# Reading an interface: a nanobody on an HPt domain

## The surface and the starting design

The surface covered by the binder was a helical face of an HPt domain-containing protein from Sinirhodobacter. Its center was an exposed tryptophan flanked by small and apolar residues, while its edges carried several glutamates and an arginine. HPt domains commonly relay phosphoryl groups in bacterial signaling. The binder was a nanobody, a single antibody domain that contacts its target mainly through three loops, the CDRs.

All structures and binding outcomes here were computed; none was measured in an experiment.

Target sequence: MGTVSSIRIEEGVRVDPDRVLRLAARLGRIDAAHLISATRQDLIEQFARIELAVGQGDAGQAAWTAVEVERLADQVGMIGLARVARDLQDCCARDDRPALEAVTARLIRIGERSLSAMGVLAGRRG

Starting nanobody: QVQLVESGGGSVQAGGSLRLSCAASGNIDDNFVIGWFRQGPGKEREGVASILLSKDITYYTDSVKGRFTISQDNAKNTIYLQMNSLKPEDTAMYFCAGMEFNPNTFLDVSEFKYWGRGTQVTVSS

A model of the two together, with the target as the first chain:
Amino acid sequence: MGTVSSIRIEEGVRVDPDRVLRLAARLGRIDAAHLISATRQDLIEQFARIELAVGQGDAGQAAWTAVEVERLADQVGMIGLARVARDLQDCCARDDRPALEAVTARLIRIGERSLSAMGVLAGRRG
Amino acid sequence: QVQLVESGGGSVQAGGSLRLSCAASGNIDDNFVIGWFRQGPGKEREGVASILLSKDITYYTDSVKGRFTISQDNAKNTIYLQMNSLKPEDTAMYFCAGMEFNPNTFLDVSEFKYWGRGTQVTVSS
């Protein structure tokens, strides 16, 4: 039921605010904002690629793309998204199509929520 | 500095099987990809299969799906290509190659930086 993000009805949406602060401390506010914005756009593109690959039955492409989603999510502290991306990789390895479709839907849902949460967090510290 | 040495090539009749090995040594990090490529007579080098070593995630070109399997033995730093149901069209020099992980490509010859010398596979009808 509950999540680390304190949202009792949402699961898997976890964003590490310390990671955003560390990016700003290392890069400066403007460069960190550009990196976060570029990462958000890249993630949106990767979500679309995963949906297409799964729809075409291309589990290899889906797994390859999910590796990048995990890396990008981890880079900006989207812990919940990174975990779902790993789950998707595991589903691809098992060639379990119903599970793959279910986890893909979850990845898109968690991904969109994670992008929204990141936008609010970055704006508040902005 | 990564070194790659292929072995296991040979001649076989159509429908037969061969297993190629790629012995990898040197400074291999977590995001390293090993691929198998082939070059037939008068043709350009093309990708066959690749594997992301840290995740054991594989990719195959369409013409070999279901017939070839790429795998690894981490204890021996060896990557294998099991080739079943071989066809005359599979006749080629086979190369083992390496690159750092790139999300945009799995088998682009231009992205692979390290190359072995190749091993010949000949499939007779």

Numbering simply counts along each chain as shown, not by an antibody scheme.

In the starting design, the binder's V33 (CDR1), L52 (CDR2), and F101 and F106 (CDR3) packed against target W64. I57 (CDR2) lay against target A63 and Q89, and Y59 against G60. At the edges, binder K55 formed a salt bridge with target E70, N104 hydrogen-bonded to R49, and P103 packed on E68. The backbones of N102 and T105 also hydrogen-bonded to W64. This design was the first template.

## Y59D/N104G

The design with these two mutations was far inferior to the template by the score, so the template was kept. Y59 had packed on target G60 and N104 had hydrogen-bonded to target R49; the model gave no dependable placement for either replacement. Both mutations removed side-chain bulk, and D59 also brought a negative charge close to target D58, which may have contributed. The pair does not show which change mattered more.

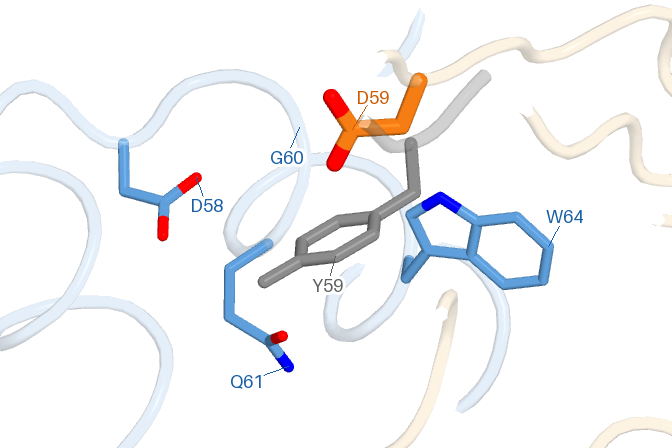
Y59D near target D58, G60, Q61 and W64, with the old side chain in gray, the new one in orange and target residues in blue. These views use one predicted model apiece and draw its polar contacts as dashes; some don't hold up in repeat predictions, and the text doesn't count them.

## L52P/N104Q

This pair was predicted to be strongly deleterious, and neither mutation was carried forward. L52 had packed on target W64 and V67, while N104 had hydrogen-bonded to R49. Neither new residue could be placed reliably. Proline is smaller than leucine and restricts the backbone, a plausible source of trouble in CDR2, but N104Q changed at the same time.

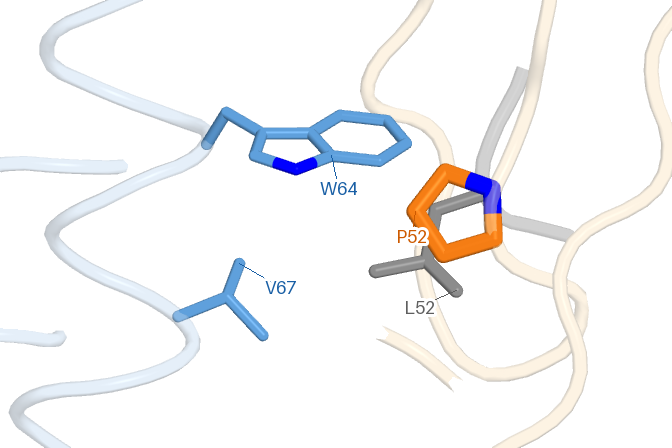
L52P near target W64 and V67.

## I57F/T105V

The double mutant was a poorer predicted binder than the template, which remained unchanged. Before mutation, I57 packed on target A63 and Q89, and the backbone of T105 hydrogen-bonded to W64. Those contacts could not be confirmed in the new design. Phenylalanine may have been too large for the space beside A63, though the effect of T105V was not separated from it.

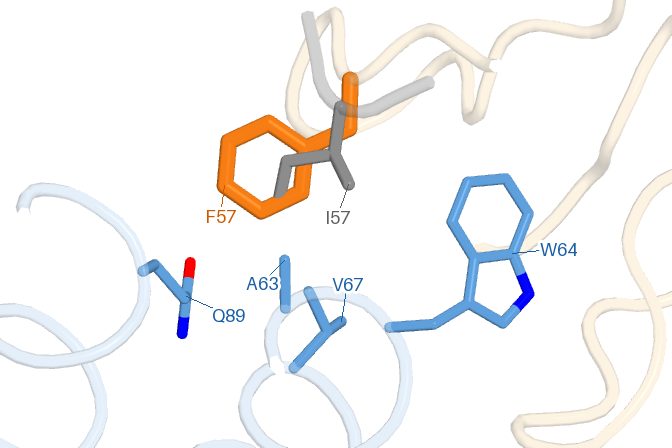
I57F near target A63, W64, V67 and Q89.

## T105I

Alone, this mutation was predicted to be neutral, and the template kept T105. The backbone hydrogen bond to target W64 gave way to only marginal contact by I105. The side chain had become larger and fully apolar without a clear gain or loss, suggesting that position 105 made little demand on side-chain chemistry.

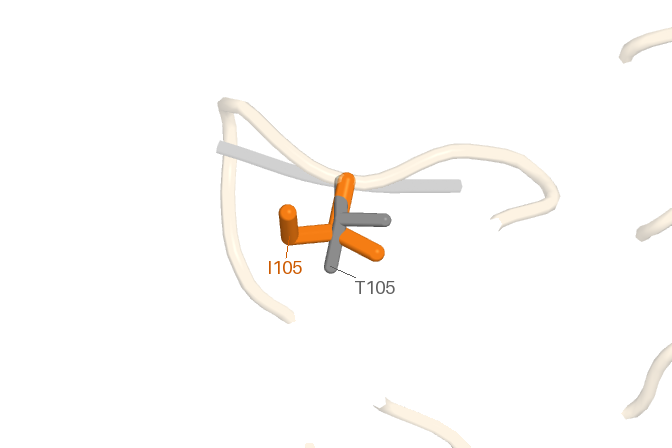
T105I, with no target residue close enough to be drawn.

## N104Y/F106Y

This design ranked higher than the template and replaced it, carrying both tyrosines forward. N104 had hydrogen-bonded to target R49; Y104 instead hydrogen-bonded to E45 and Q46 and packed on E45 and R49. Y106 kept the packing of F106 on Q61 and W64 and added a hydrogen bond to Q61. Binder K55 also came to pack on Q89. Tyrosine offers both an aromatic ring and a polar hydroxyl, which probably suited this mixed surface, but the gain belongs to the pair.

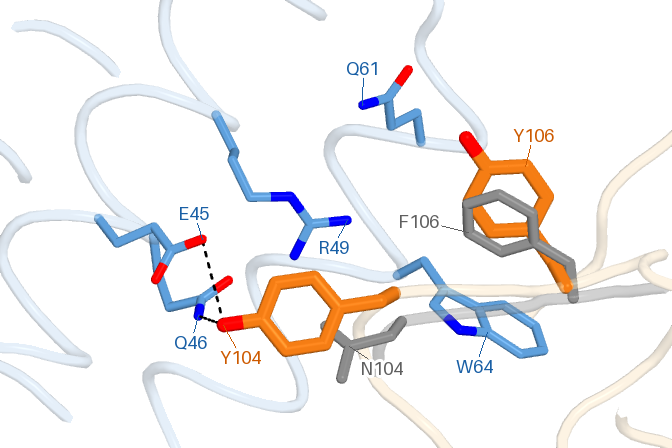
N104Y and F106Y near target E45, Q46, R49, Q61 and W64.

## N102D/T105I

Made on the two-tyrosine template, this pair brought a further predicted gain, and D102 and I105 joined the template. D102 kept the backbone hydrogen bond to target W64 that N102 had made, and I105 made one where T105 had only skimmed that residue. Y59 gained packing on W64, while L52 lost its packing there and Y104 lost its packing on E45. These mixed changes do not clearly explain the improvement. T105I had been neutral alone in the earlier template, so N102D, or the combination, may have mattered more.

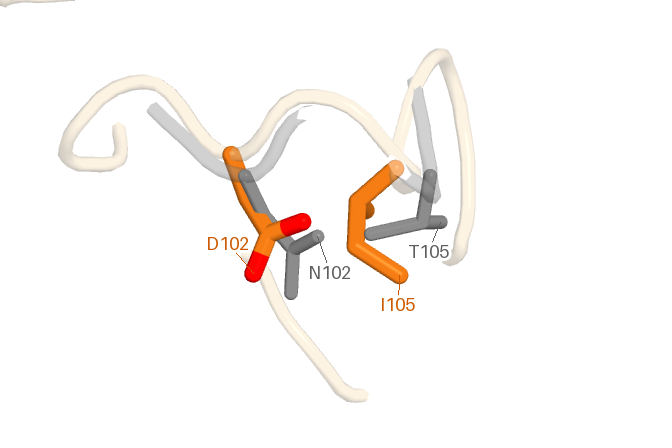
N102D and T105I, with no target residue close enough to be drawn.

## Y106D

This single mutation was predicted to be highly deleterious, and the template retained Y106. In that template, Y106 hydrogen-bonded to target R49 and packed on Q61 and W64. The model found no trustworthy position for D106. Aspartate could in principle have attracted R49, but it is small and charged, and the loss of aromatic surface beside W64 probably cost more.

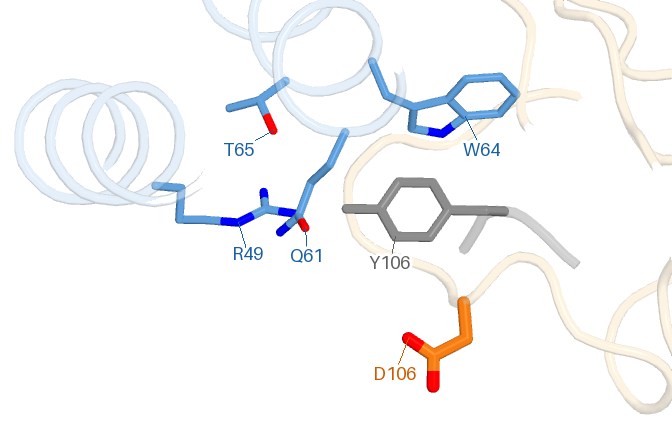
Y106D laid onto the earlier design's pose, near target R49, Q61, W64 and T65.

## L52M/D102Y

By the score, this double mutant was much inferior to the template, which stayed the same. L52 had packed on target V67, and the backbone of D102 had hydrogen-bonded to W64; neither replacement settled into a reliable pose. Y102 exchanged a small charged side chain for a bulky aromatic one, which may have disturbed the loop. The more conservative L52M could not be judged separately.

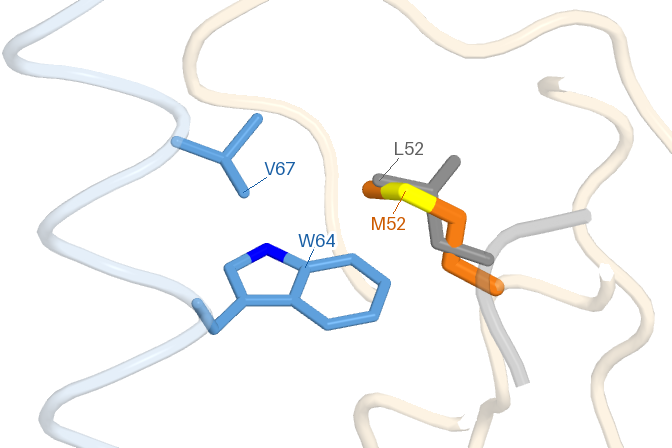
L52M near target W64 and V67.

## M99R/Y106S

The pair ranked far lower than the template and was not kept. M99 had no steady target contact, and neither did R99. S106, however, lost the hydrogen bond to target R49 and the packing on Q61 and W64 made by Y106. The backbone of P103 shifted its hydrogen bonding from R49 to Q61 and T65, L52 regained packing on W64, Y59 lost its packing there, and Y104 lost its bond to E45. Serine was probably too small to replace tyrosine's contacts, although M99R may also have contributed.

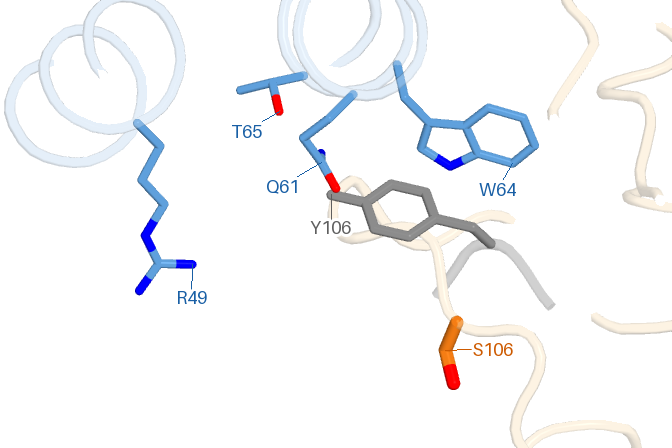
Y106S near target R49, Q61, W64 and T65.

## P103E

This mutation alone produced a large predicted loss, leaving P103 in the template. P103 had packed on target E68, with its backbone hydrogen-bonded to R49. E103 could not be placed with confidence. The likeliest reason is charge: glutamate would have put a second negative group near E68.

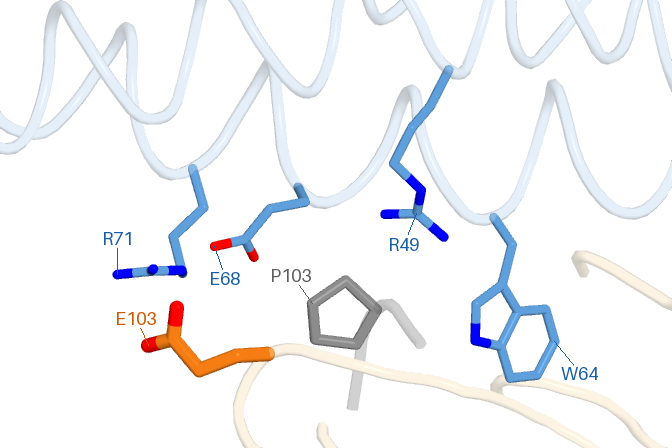
P103E laid onto the earlier design's pose, near target R49, W64, E68 and R71.

## I105Y/Y106I

Together these mutations were predicted to be neutral, and the template was not changed. I106 kept the packing on target Q61 and W64 but lost tyrosine's hydrogen bond to R49. Y105 made only slight contact with W64, without the backbone hydrogen bond seen for I105. L52 gained packing on W64 as Y59 lost it. Retained apolar packing at 106 may have offset the lost polar contact, though the two mutations could also have balanced each other.

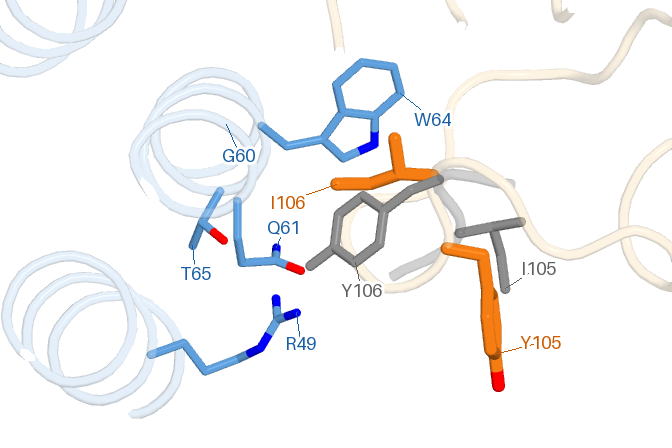
I105Y and Y106I near target R49, G60, Q61, W64 and T65.

## S50Y/I105V

This design was a far poorer predicted binder, so S50 and I105 stayed in the template. S50 had made only marginal contact with target W64, while the backbone of I105 hydrogen-bonded to it. Neither replacement had a dependable pose. The large jump in size from serine to tyrosine may have crowded the interface, but I105V was not tested apart from it.

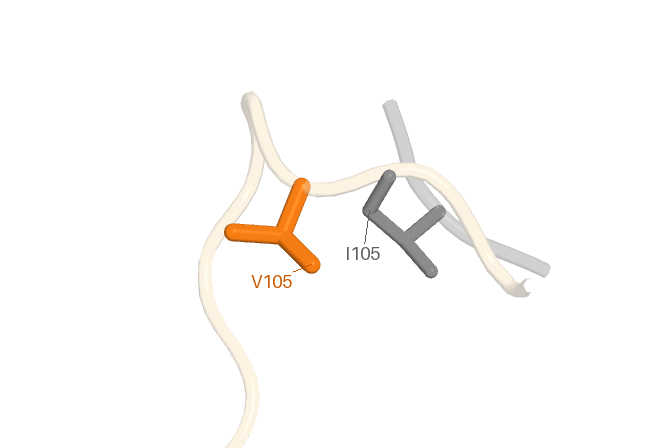
I105V laid onto the earlier design's pose, with no target residue close enough to be drawn.

## I57Y/T58S

The pair was predicted to be strongly deleterious and was dropped. I57 had packed on target A63, W64 and Q89, and T58 had lain at the margin of G60. No clear placement emerged for Y57 or S58. As with I57F, a large aromatic ring may have fitted poorly beside A63, but here too a second mutation was present.

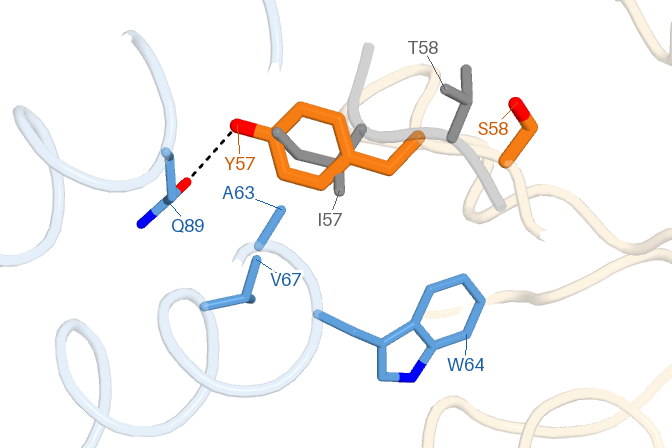
I57Y and T58S near target A63, W64, V67 and Q89.

## Y106K

This single change ranked far below the template, which kept its tyrosine. K106 still packed on target Q61 and W64 and hydrogen-bonded to Q61, but the bond from Y106 to R49 was gone. Lysine and R49 are both positively charged, so repulsion, together with the loss of the aromatic ring, may explain a result that the surviving contacts do not.

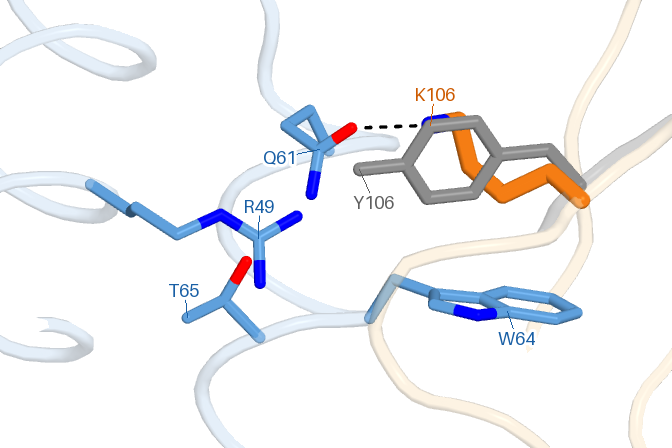
Y106K near target R49, Q61, W64 and T65.

## V33A/I57V

The double mutant was predicted to bind less well than the template, and neither change was adopted. A33 still packed on target W64, as V33 had. V57 packed on A63, W64 and V67, but no longer on Q89, and L52 gained packing on W64. Alanine presents less apolar surface than valine, a possible weakness at 33, but this pair alone could not assign the loss.

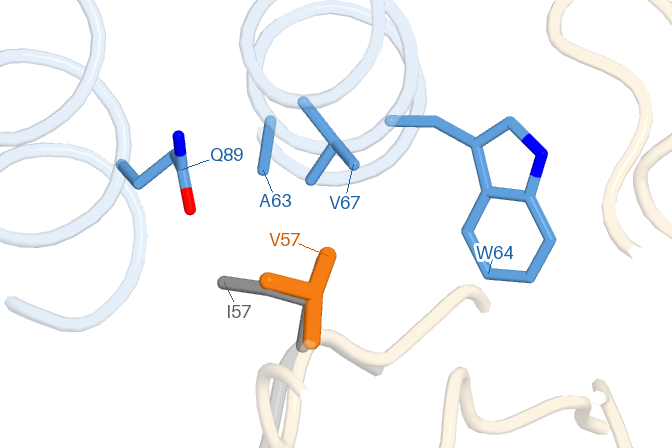
I57V near target A63, W64, V67 and Q89.

## I57V

On its own, this mutation made a better predicted binder than the template, and V57 was carried forward. It kept the packing of I57 on target A63, W64 and Q89 and added V67. Valine's compact apolar shape probably suited this small-residue patch. Comparison with the preceding pair also pointed to V33A as the harmful partner there.

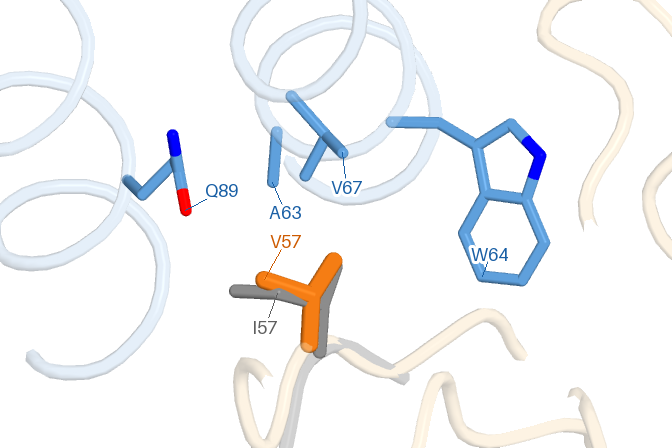
I57V near target A63, W64, V67 and Q89.

## Y104K/Y106D

Tested on the V57 template, this pair caused a large predicted loss, and both tyrosines stayed. Y104 had hydrogen-bonded to target E45 and Q46 and packed on R49; Y106 had hydrogen-bonded to R49 and packed on Q61 and W64. Neither substitute was placed reliably. Y106D had already been very unfavorable alone, so the effect of Y104K remained unclear.

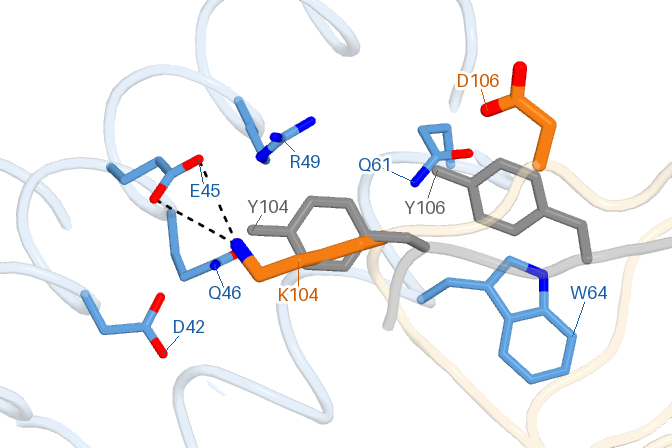
Y104K and Y106D near target D42, E45, Q46, R49, Q61 and W64.

## D102L/I105L

This pair was far inferior by the score, and the template was retained. The backbones of D102 and I105 had both hydrogen-bonded to target W64, but the model could not place either leucine with confidence. D102L removed a charge and added apolar bulk, which may have upset the loop; the separate contributions were not resolved.

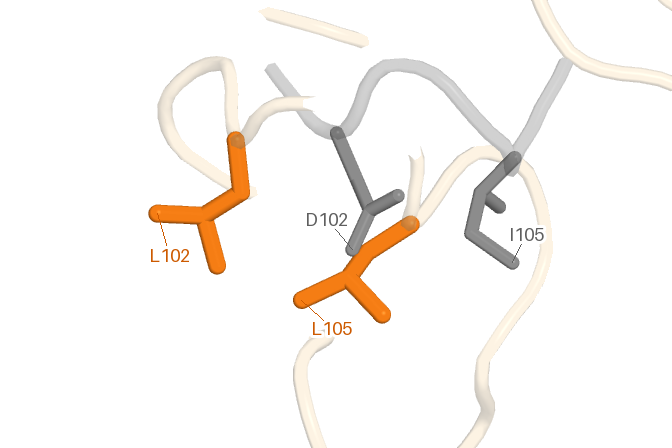
D102L and I105L, with no target residue close enough to be drawn.

## The final design

The best design was therefore the template carrying I57V, N102D, N104Y, T105I and F106Y. It ranked far higher than the starting nanobody, and its modeled interface was confident.

Final nanobody: QVQLVESGGGSVQAGGSLRLSCAASGNIDDNFVIGWFRQGPGKEREGVASILLSKDVTYYTDSVKGRFTISQDNAKNTIYLQMNSLKPEDTAMYFCAGMEFDPYIYLDVSEFKYWGRGTQVTVSS

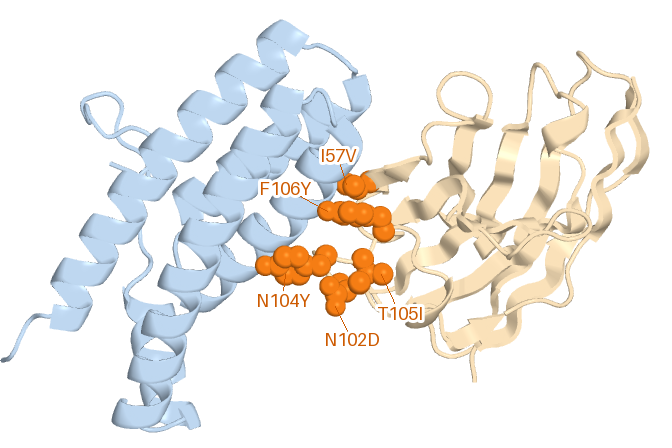
The whole final complex, with the target in pale blue, the binder in pale orange and the side chains that differ from the start as orange spheres.

## What this target wanted from a binder

The predictions favored an apolar center around target W64, A63 and V67. Binder V33 was preferable to alanine, and compact V57 to isoleucine; larger aromatics at 57 appeared only in losing pairs. L52 and F101 completed this center. L52P and L52M also fared badly, though always with partners, while F101 was never varied.

Around target R49, E45 and Q46, the predictions favored tyrosine at 104 and 106. Position 106 needed apolar or aromatic surface: aspartate and lysine each failed alone, whereas isoleucine was tolerated alongside I105Y. Proline suited 103, where glutamate was strongly disfavored beside E68. K55 kept its salt bridge with E70 and was never tested otherwise.

Aspartate at 102 came with a gain, while tyrosine and leucine there appeared only in losing pairs. Position 105 accepted threonine or isoleucine, but its other results were tied to partners. Y59 seemed worth keeping, with the same reservation. Overall, the predictions advised against placing charge at 106, adding negative charge at 103, or trimming the apolar contact at 33.